Target, a protein from Acidobacteriota containing a tyrosine-specific protein phosphatase domain: MTNVFWINGDRAPHLAIVMRPPGEDRLPDAMRRMRANGIETVISMLPPHEAEWLGLASEQSAAERVGMGYLNFPIVDTQVPENLGAFRAFVADVARRLGEGEHIGVHCRGCIGRATILAACTLVHLGWGAEDALEAIENARGEEVPDTPEQAEWIRNFKP

Starting design, a 75-residue helical minibinder: NNLSGSERREREARKARKLFLIRKKLARYQAGPAGSPMGEKLQDLFGIPDPVEWEAFRAKNIAWLQAEIAEVEAQ

The site on the target centred on an acidic loop running from G142 to T148, which included E143, E144 and D147. Helices on either side contributed D132, E135, E138, N139, P149, E150 and A152, and other loops added D77, T78, R109, G110 and I112.

All structures and binding outcomes here were predictions, with no laboratory measurement behind them. Each mutant was made from the best design so far, the incumbent, and compared with it. The first incumbent was the starting design, which could not be placed reliably on the target.

## Mutant 1: N61K

N61K, in the binder's third helix, was predicted to impair binding. It exchanged a neutral amide for a longer, positively charged side chain, but neither design had a dependable pose from which to read a cause.

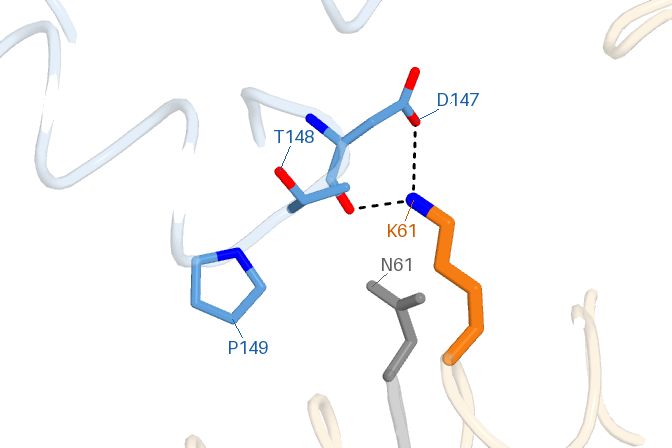
Close-up of N61K, with the old side chain in gray, the new one in orange, and target residues D147, T148 and P149 in blue. Here and below, any dashes link polar atoms that lie close in one sampled model; only those that persist from model to model count as bonds in the text.

## Mutant 2: E68D

Predicted binding was also impaired by E68D, further along the third helix. Aspartate kept the negative charge on a shorter side chain. The binder's placement remained uncertain, so contacts offered no explanation.

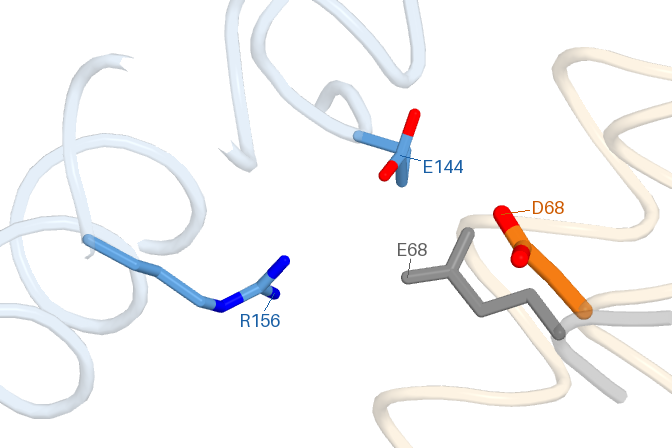
E68D with target residues E144 and R156.

## Mutant 3: K60M

The replacement K60M was predicted to impair binding. Methionine removed a positive charge from the third helix while keeping a flexible chain, but again there was no trustworthy interface to interpret.

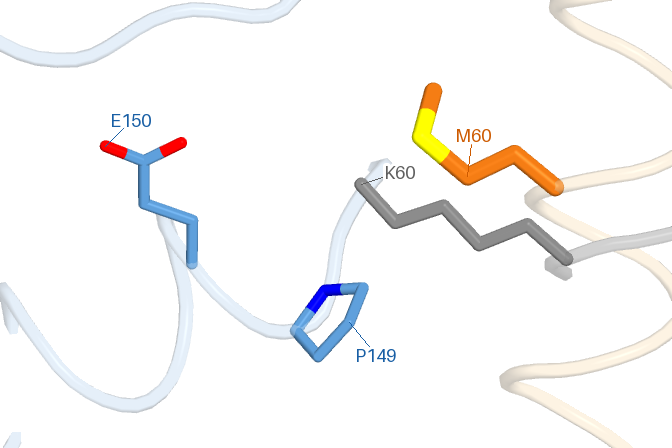
K60M beside the target's P149 and E150.

## Mutant 4: K60E

Reversing the same charge with K60E likewise impaired modelled binding. With the pose still unresolved, the cause stayed open, and the starting design remained the incumbent.

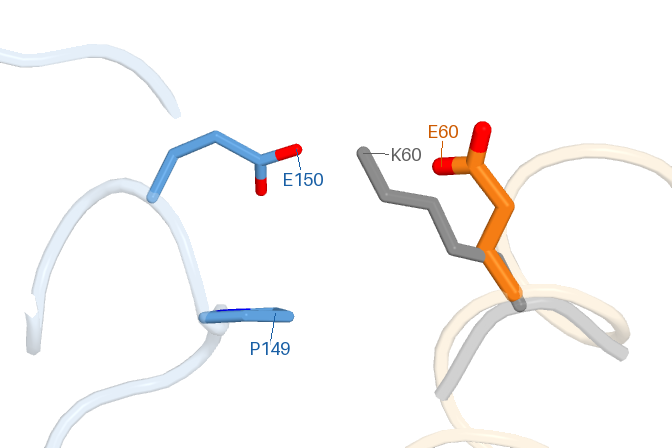
K60E beside the target's P149 and E150.

## Mutant 5: F46L

F46L, in the second helix, was predicted to improve binding. The binder now took up a credible pose, with its L46 resting against the target's D147. Leucine is hydrophobic like phenylalanine but smaller, and it may have fitted where the rigid ring could not. This mutant became the incumbent.

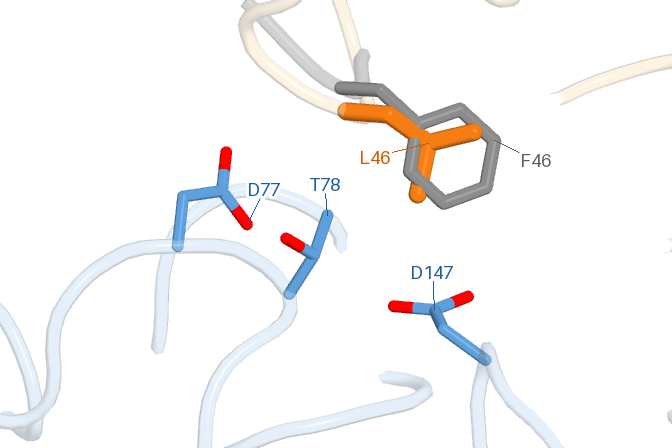
F46L among target residues D77, T78 and D147.

## Mutant 6: N61K

Added on top of F46L, N61K was predicted to impair binding severely. The asparagine had only grazed the target's D147, T148 and P149, yet with lysine the binder lost its defined placement. Such light contacts did not by themselves explain so large a setback.

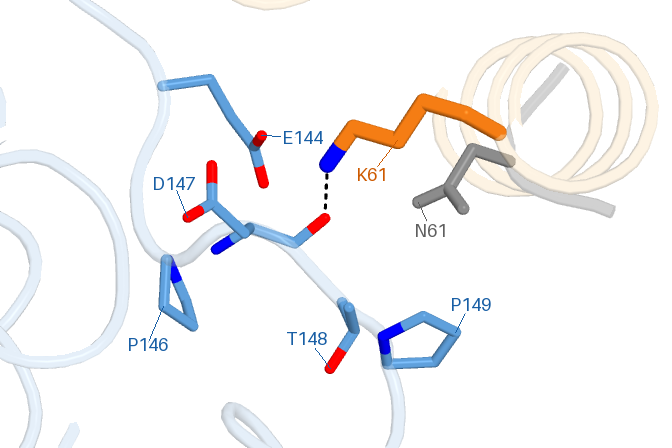
N61K with target residues E144 and P146 to P149.

## Mutant 7: K25A

K25A, in the first helix, greatly impaired predicted binding. The binder's K25 had lain against the target's E144 and hydrogen-bonded to the backbone of E144 and P146. An alanine side chain can neither reach as far nor donate hydrogen bonds, which probably explained why no reliable pose survived.

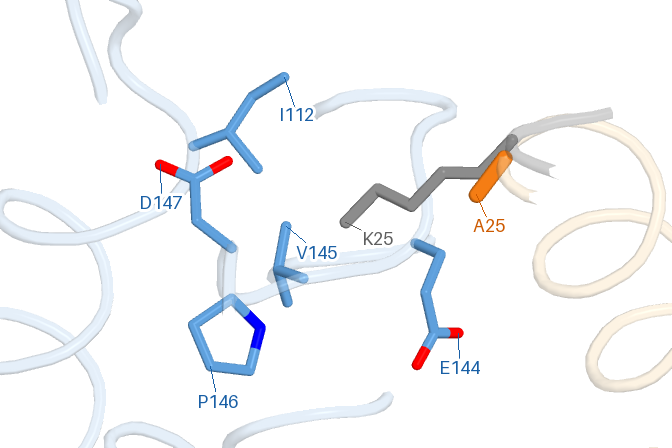
K25A laid onto the incumbent's pose, with target residues I112 and E144 to D147.

## Mutant 8: L45F

The second-helix replacement L45F was predicted to impair binding. Leucine had brushed the target's D77, R109 and G110, whereas phenylalanine packed against G110 and I112. Closer contact thus brought no net benefit, for reasons the contacts did not reveal.

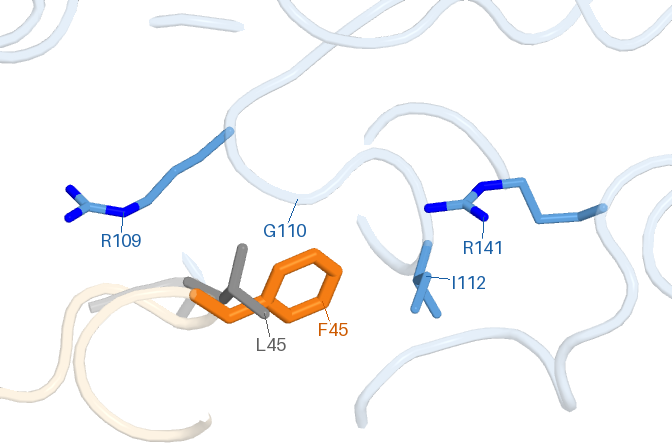
L45F with the target's R109, G110, I112 and R141.

## Mutant 9: K25S

With K25S, modelled binding was sharply impaired. As with alanine, the pose became uncertain. Serine can donate a hydrogen bond, so polarity alone seemed insufficient: holding the target's backbone at E144 and P146 probably took lysine's length, its charge, or both.

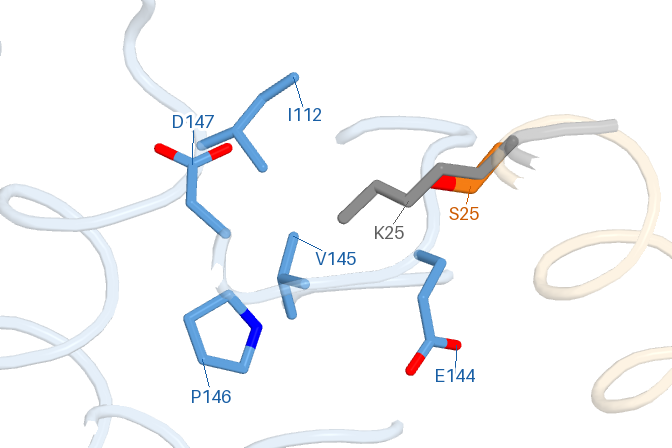
K25S superimposed on the incumbent's pose, with target residues I112 and E144 to D147.

## Mutant 10: E68K

The charge reversal E68K was predicted to improve binding. The binder's E68 had sat close to the target's E144, negative against negative, and lysine turned that likely repulsion into a salt bridge. This reading also fitted E68D, which had kept the negative charge and had not helped. The new incumbent carried F46L and E68K.

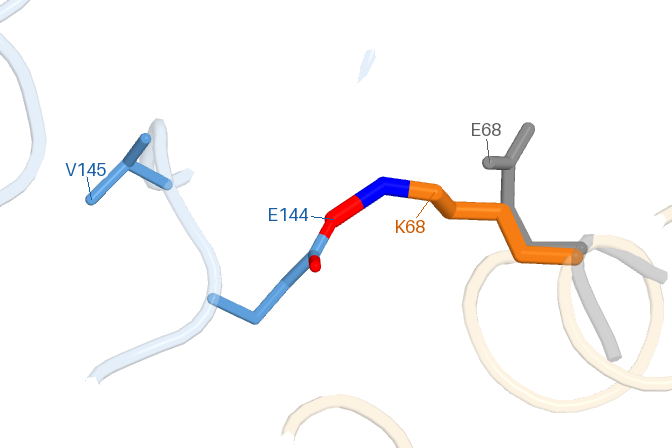
E68K with target residues E144 and V145.

## Mutant 11: N61K

In the background of F46L and E68K, N61K was predicted to improve binding greatly. Where asparagine had skimmed the surface, lysine formed a salt bridge with the target's E144, hydrogen-bonded to the backbone of P146 and D147, and packed against D147.

Contacts shifted elsewhere too. The binder's R17 and L65 settled against the target's N139 and E144, respectively, and its K25 traded a hydrogen bond to the target's P146 backbone for a salt bridge with E143. The binder's K18 and K24 lost their respective salt bridges to the target's E138 and E143.

Only E68K distinguished this mutant from mutant 6, so the value of K61 depended on binder position 68. Perhaps relieving the repulsion there let the third helix sit where K61 could engage the loop. A replacement rejected in one background can therefore deserve testing in another. N61K joined F46L and E68K in the incumbent.

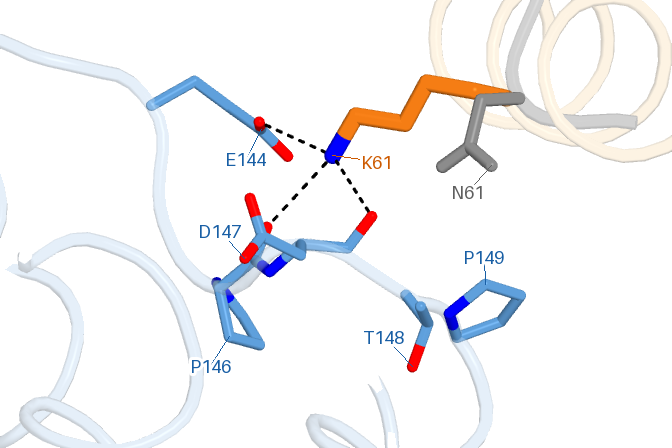
N61K alongside the target's E144 and P146 to P149.

## Mutant 12: K61Q

K61Q was predicted to impair binding heavily. Glutamine still hydrogen-bonded to the target's D147 backbone, but gave up the salt bridge with E144, the bond to P146 and the packing on D147. The binder's R17 and K18 gained salt bridges, while its K25 lost the one with the target's E143. A neutral donor apparently could not stand in for lysine's charged tip.

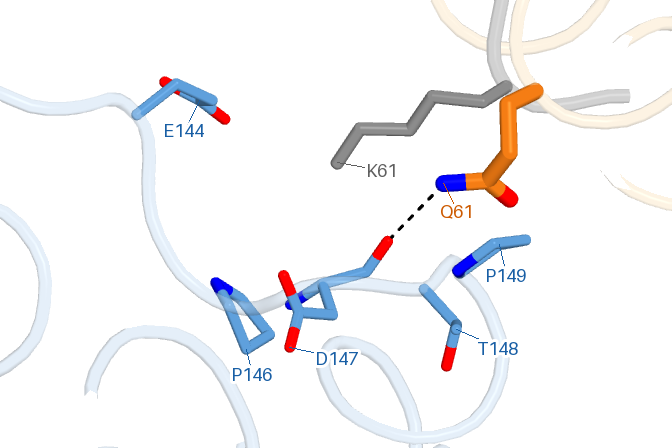
K61Q with target residues E144 and P146 to P149.

## Mutant 13: F57W

Enlarging a third-helix aromatic residue with F57W strongly impaired predicted binding. Phenylalanine had nestled against the target's T78 and T148, but tryptophan made only glancing contact with D147 and T148. Although the binder's L45 gained packing on the target's G110, its K60 lost hold of the target's P149 and E150. The bulkier ring may have nudged the helix out of place.

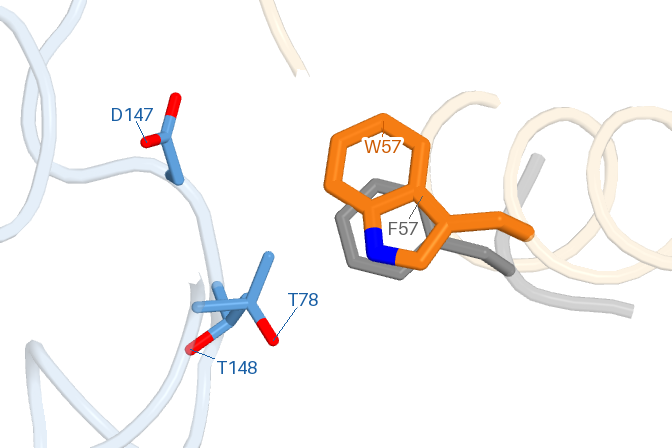
F57W among the target's T78, D147 and T148.

## Mutant 14: K60N

K60N left predicted binding about unchanged. Lysine had leaned on the target's P149 and formed a salt bridge with E150, whereas asparagine scarcely reached P149. The binder's R17 also lost its contacts with the target's N139. These interactions appeared dispensable here, but without a gain the incumbent stayed.

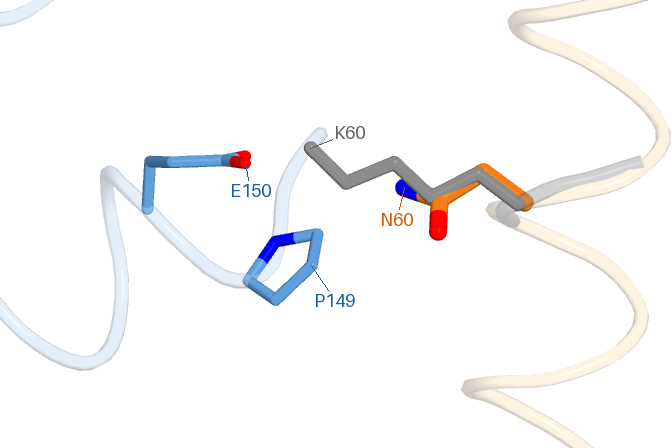
K60N with target residues P149 and E150.

## Mutant 15: K18R

The conservative first-helix replacement K18R made little difference to modelled binding. Lysine had been in marginal contact with the target's E135, and arginine found no lasting partner, suggesting that the position contributed little. K18 was retained.

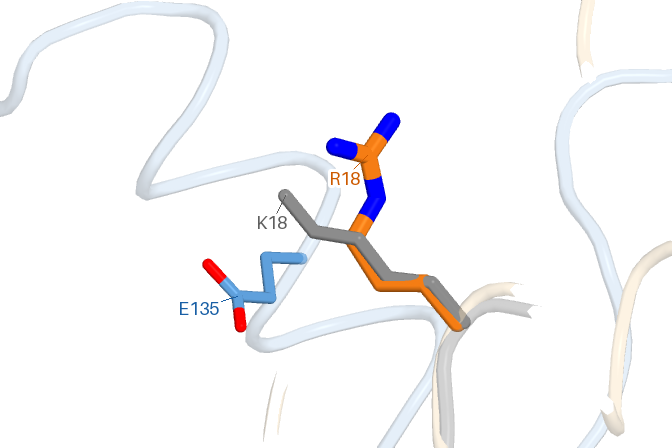
K18R with the target's E135.

## Mutant 16: K24V

Binding was predicted to stay much the same with K24V. Valine lost lysine's hydrogen bond to the target's G142 backbone, while the binder's neighbouring K25 gained packing against the target's E143. Either the bond mattered little or the changes offset each other. The replacement was not carried forward.

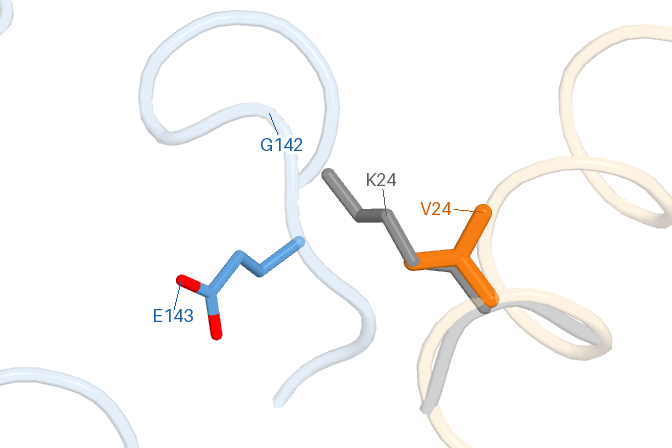
K24V with target residues G142 and E143.

## Mutant 17: L46R

L46R was predicted to impair binding severely. Leucine had packed against the target's D147, and with arginine the binder could no longer be placed reliably. Despite its acidic neighbour, this position seemed to need a compact nonpolar shape more than a complementary charge.

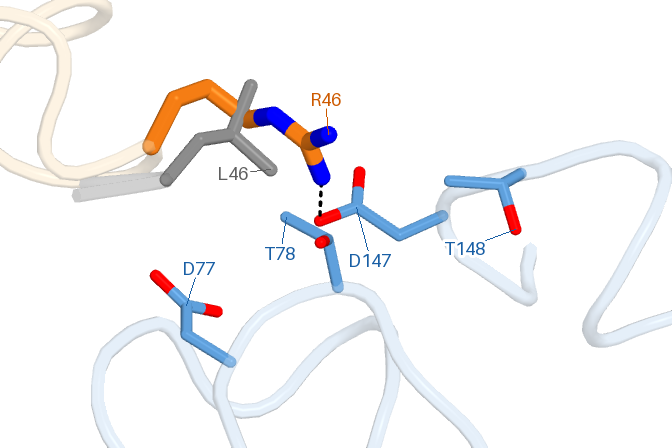
L46R among the target's D77, T78, D147 and T148.

## Mutant 18: K61M

Computed binding was greatly impaired by K61M. Methionine lay against the target's T148 and P149, without lysine's salt bridge to E144 or its backbone hydrogen bonds. The binder's K24 and K25 also rearranged their contacts along the loop. Together with K61Q, this suggested that a long, flexible side chain was not enough without the positive charge.

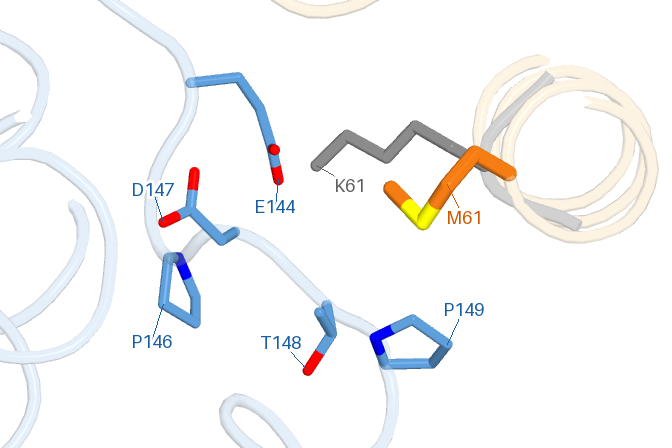
K61M with target residues E144 and P146 to P149.

## Mutant 19: L46F

The reversion L46F was predicted to impair binding drastically. Leucine's contact with the target's D147 was gone and the pose was again uncertain, even with the binder's K61 and K68 present. As with arginine, the likeliest reading was that a larger side chain did not fit.

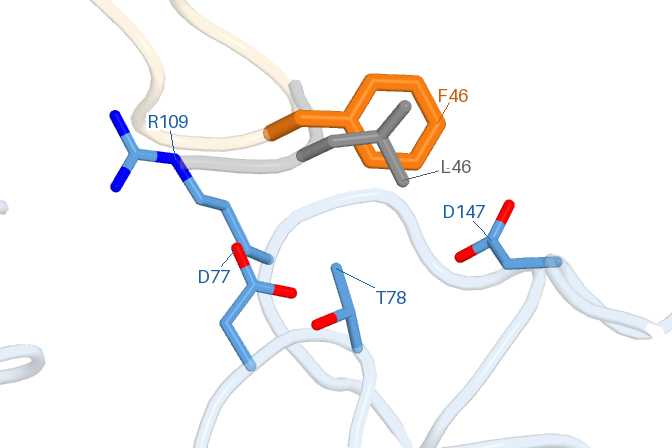
L46F with the target's D77, T78, R109 and D147.

## The final design and what the target favored

The best design was mutant 11, which combined F46L, N61K and E68K. It was predicted to bind far better than the starting design, through a confidently modelled interface.

Final sequence: NNLSGSERREREARKARKLFLIRKKLARYQAGPAGSPMGEKLQDLLGIPDPVEWEAFRAKKIAWLQAKIAEVEAQ

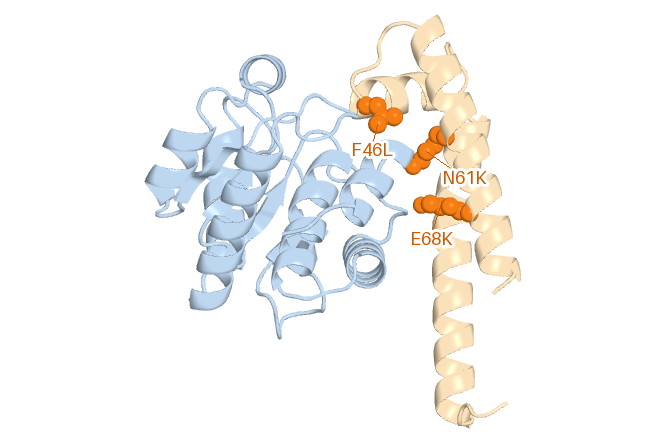
The whole final complex, with the target in pale blue, the binder in pale orange, and side chains that differ from the start as orange spheres.

Above all, the predictions favored long, positively charged side chains facing the target's acidic loop. The binder's K25 and K61 paired with the target's E143 and E144, respectively, while also hydrogen-bonding to the loop backbone. The binder's K68 paired with the same E144, and K61 helped only once K68 was present.

They also favored hydrophobic residues of well-matched size: leucine at binder position 46 against the target's D147, and phenylalanine at 57 against the target's T78 and T148. The binder's W64 packed on the target's T148, P149 and A152, and its R14, R28 and D44 formed salt bridges with the target's E135, E143 and R109, respectively, though none of these was varied. Binder positions 18, 24 and 60 each tolerated the replacement tried in the final background.

The choices to avoid in the binder, according to the predictions, were short side chains at 25, acidic ones at 68, neutral ones at 61 once K68 was in place, and added bulk at 45, 46 or 57.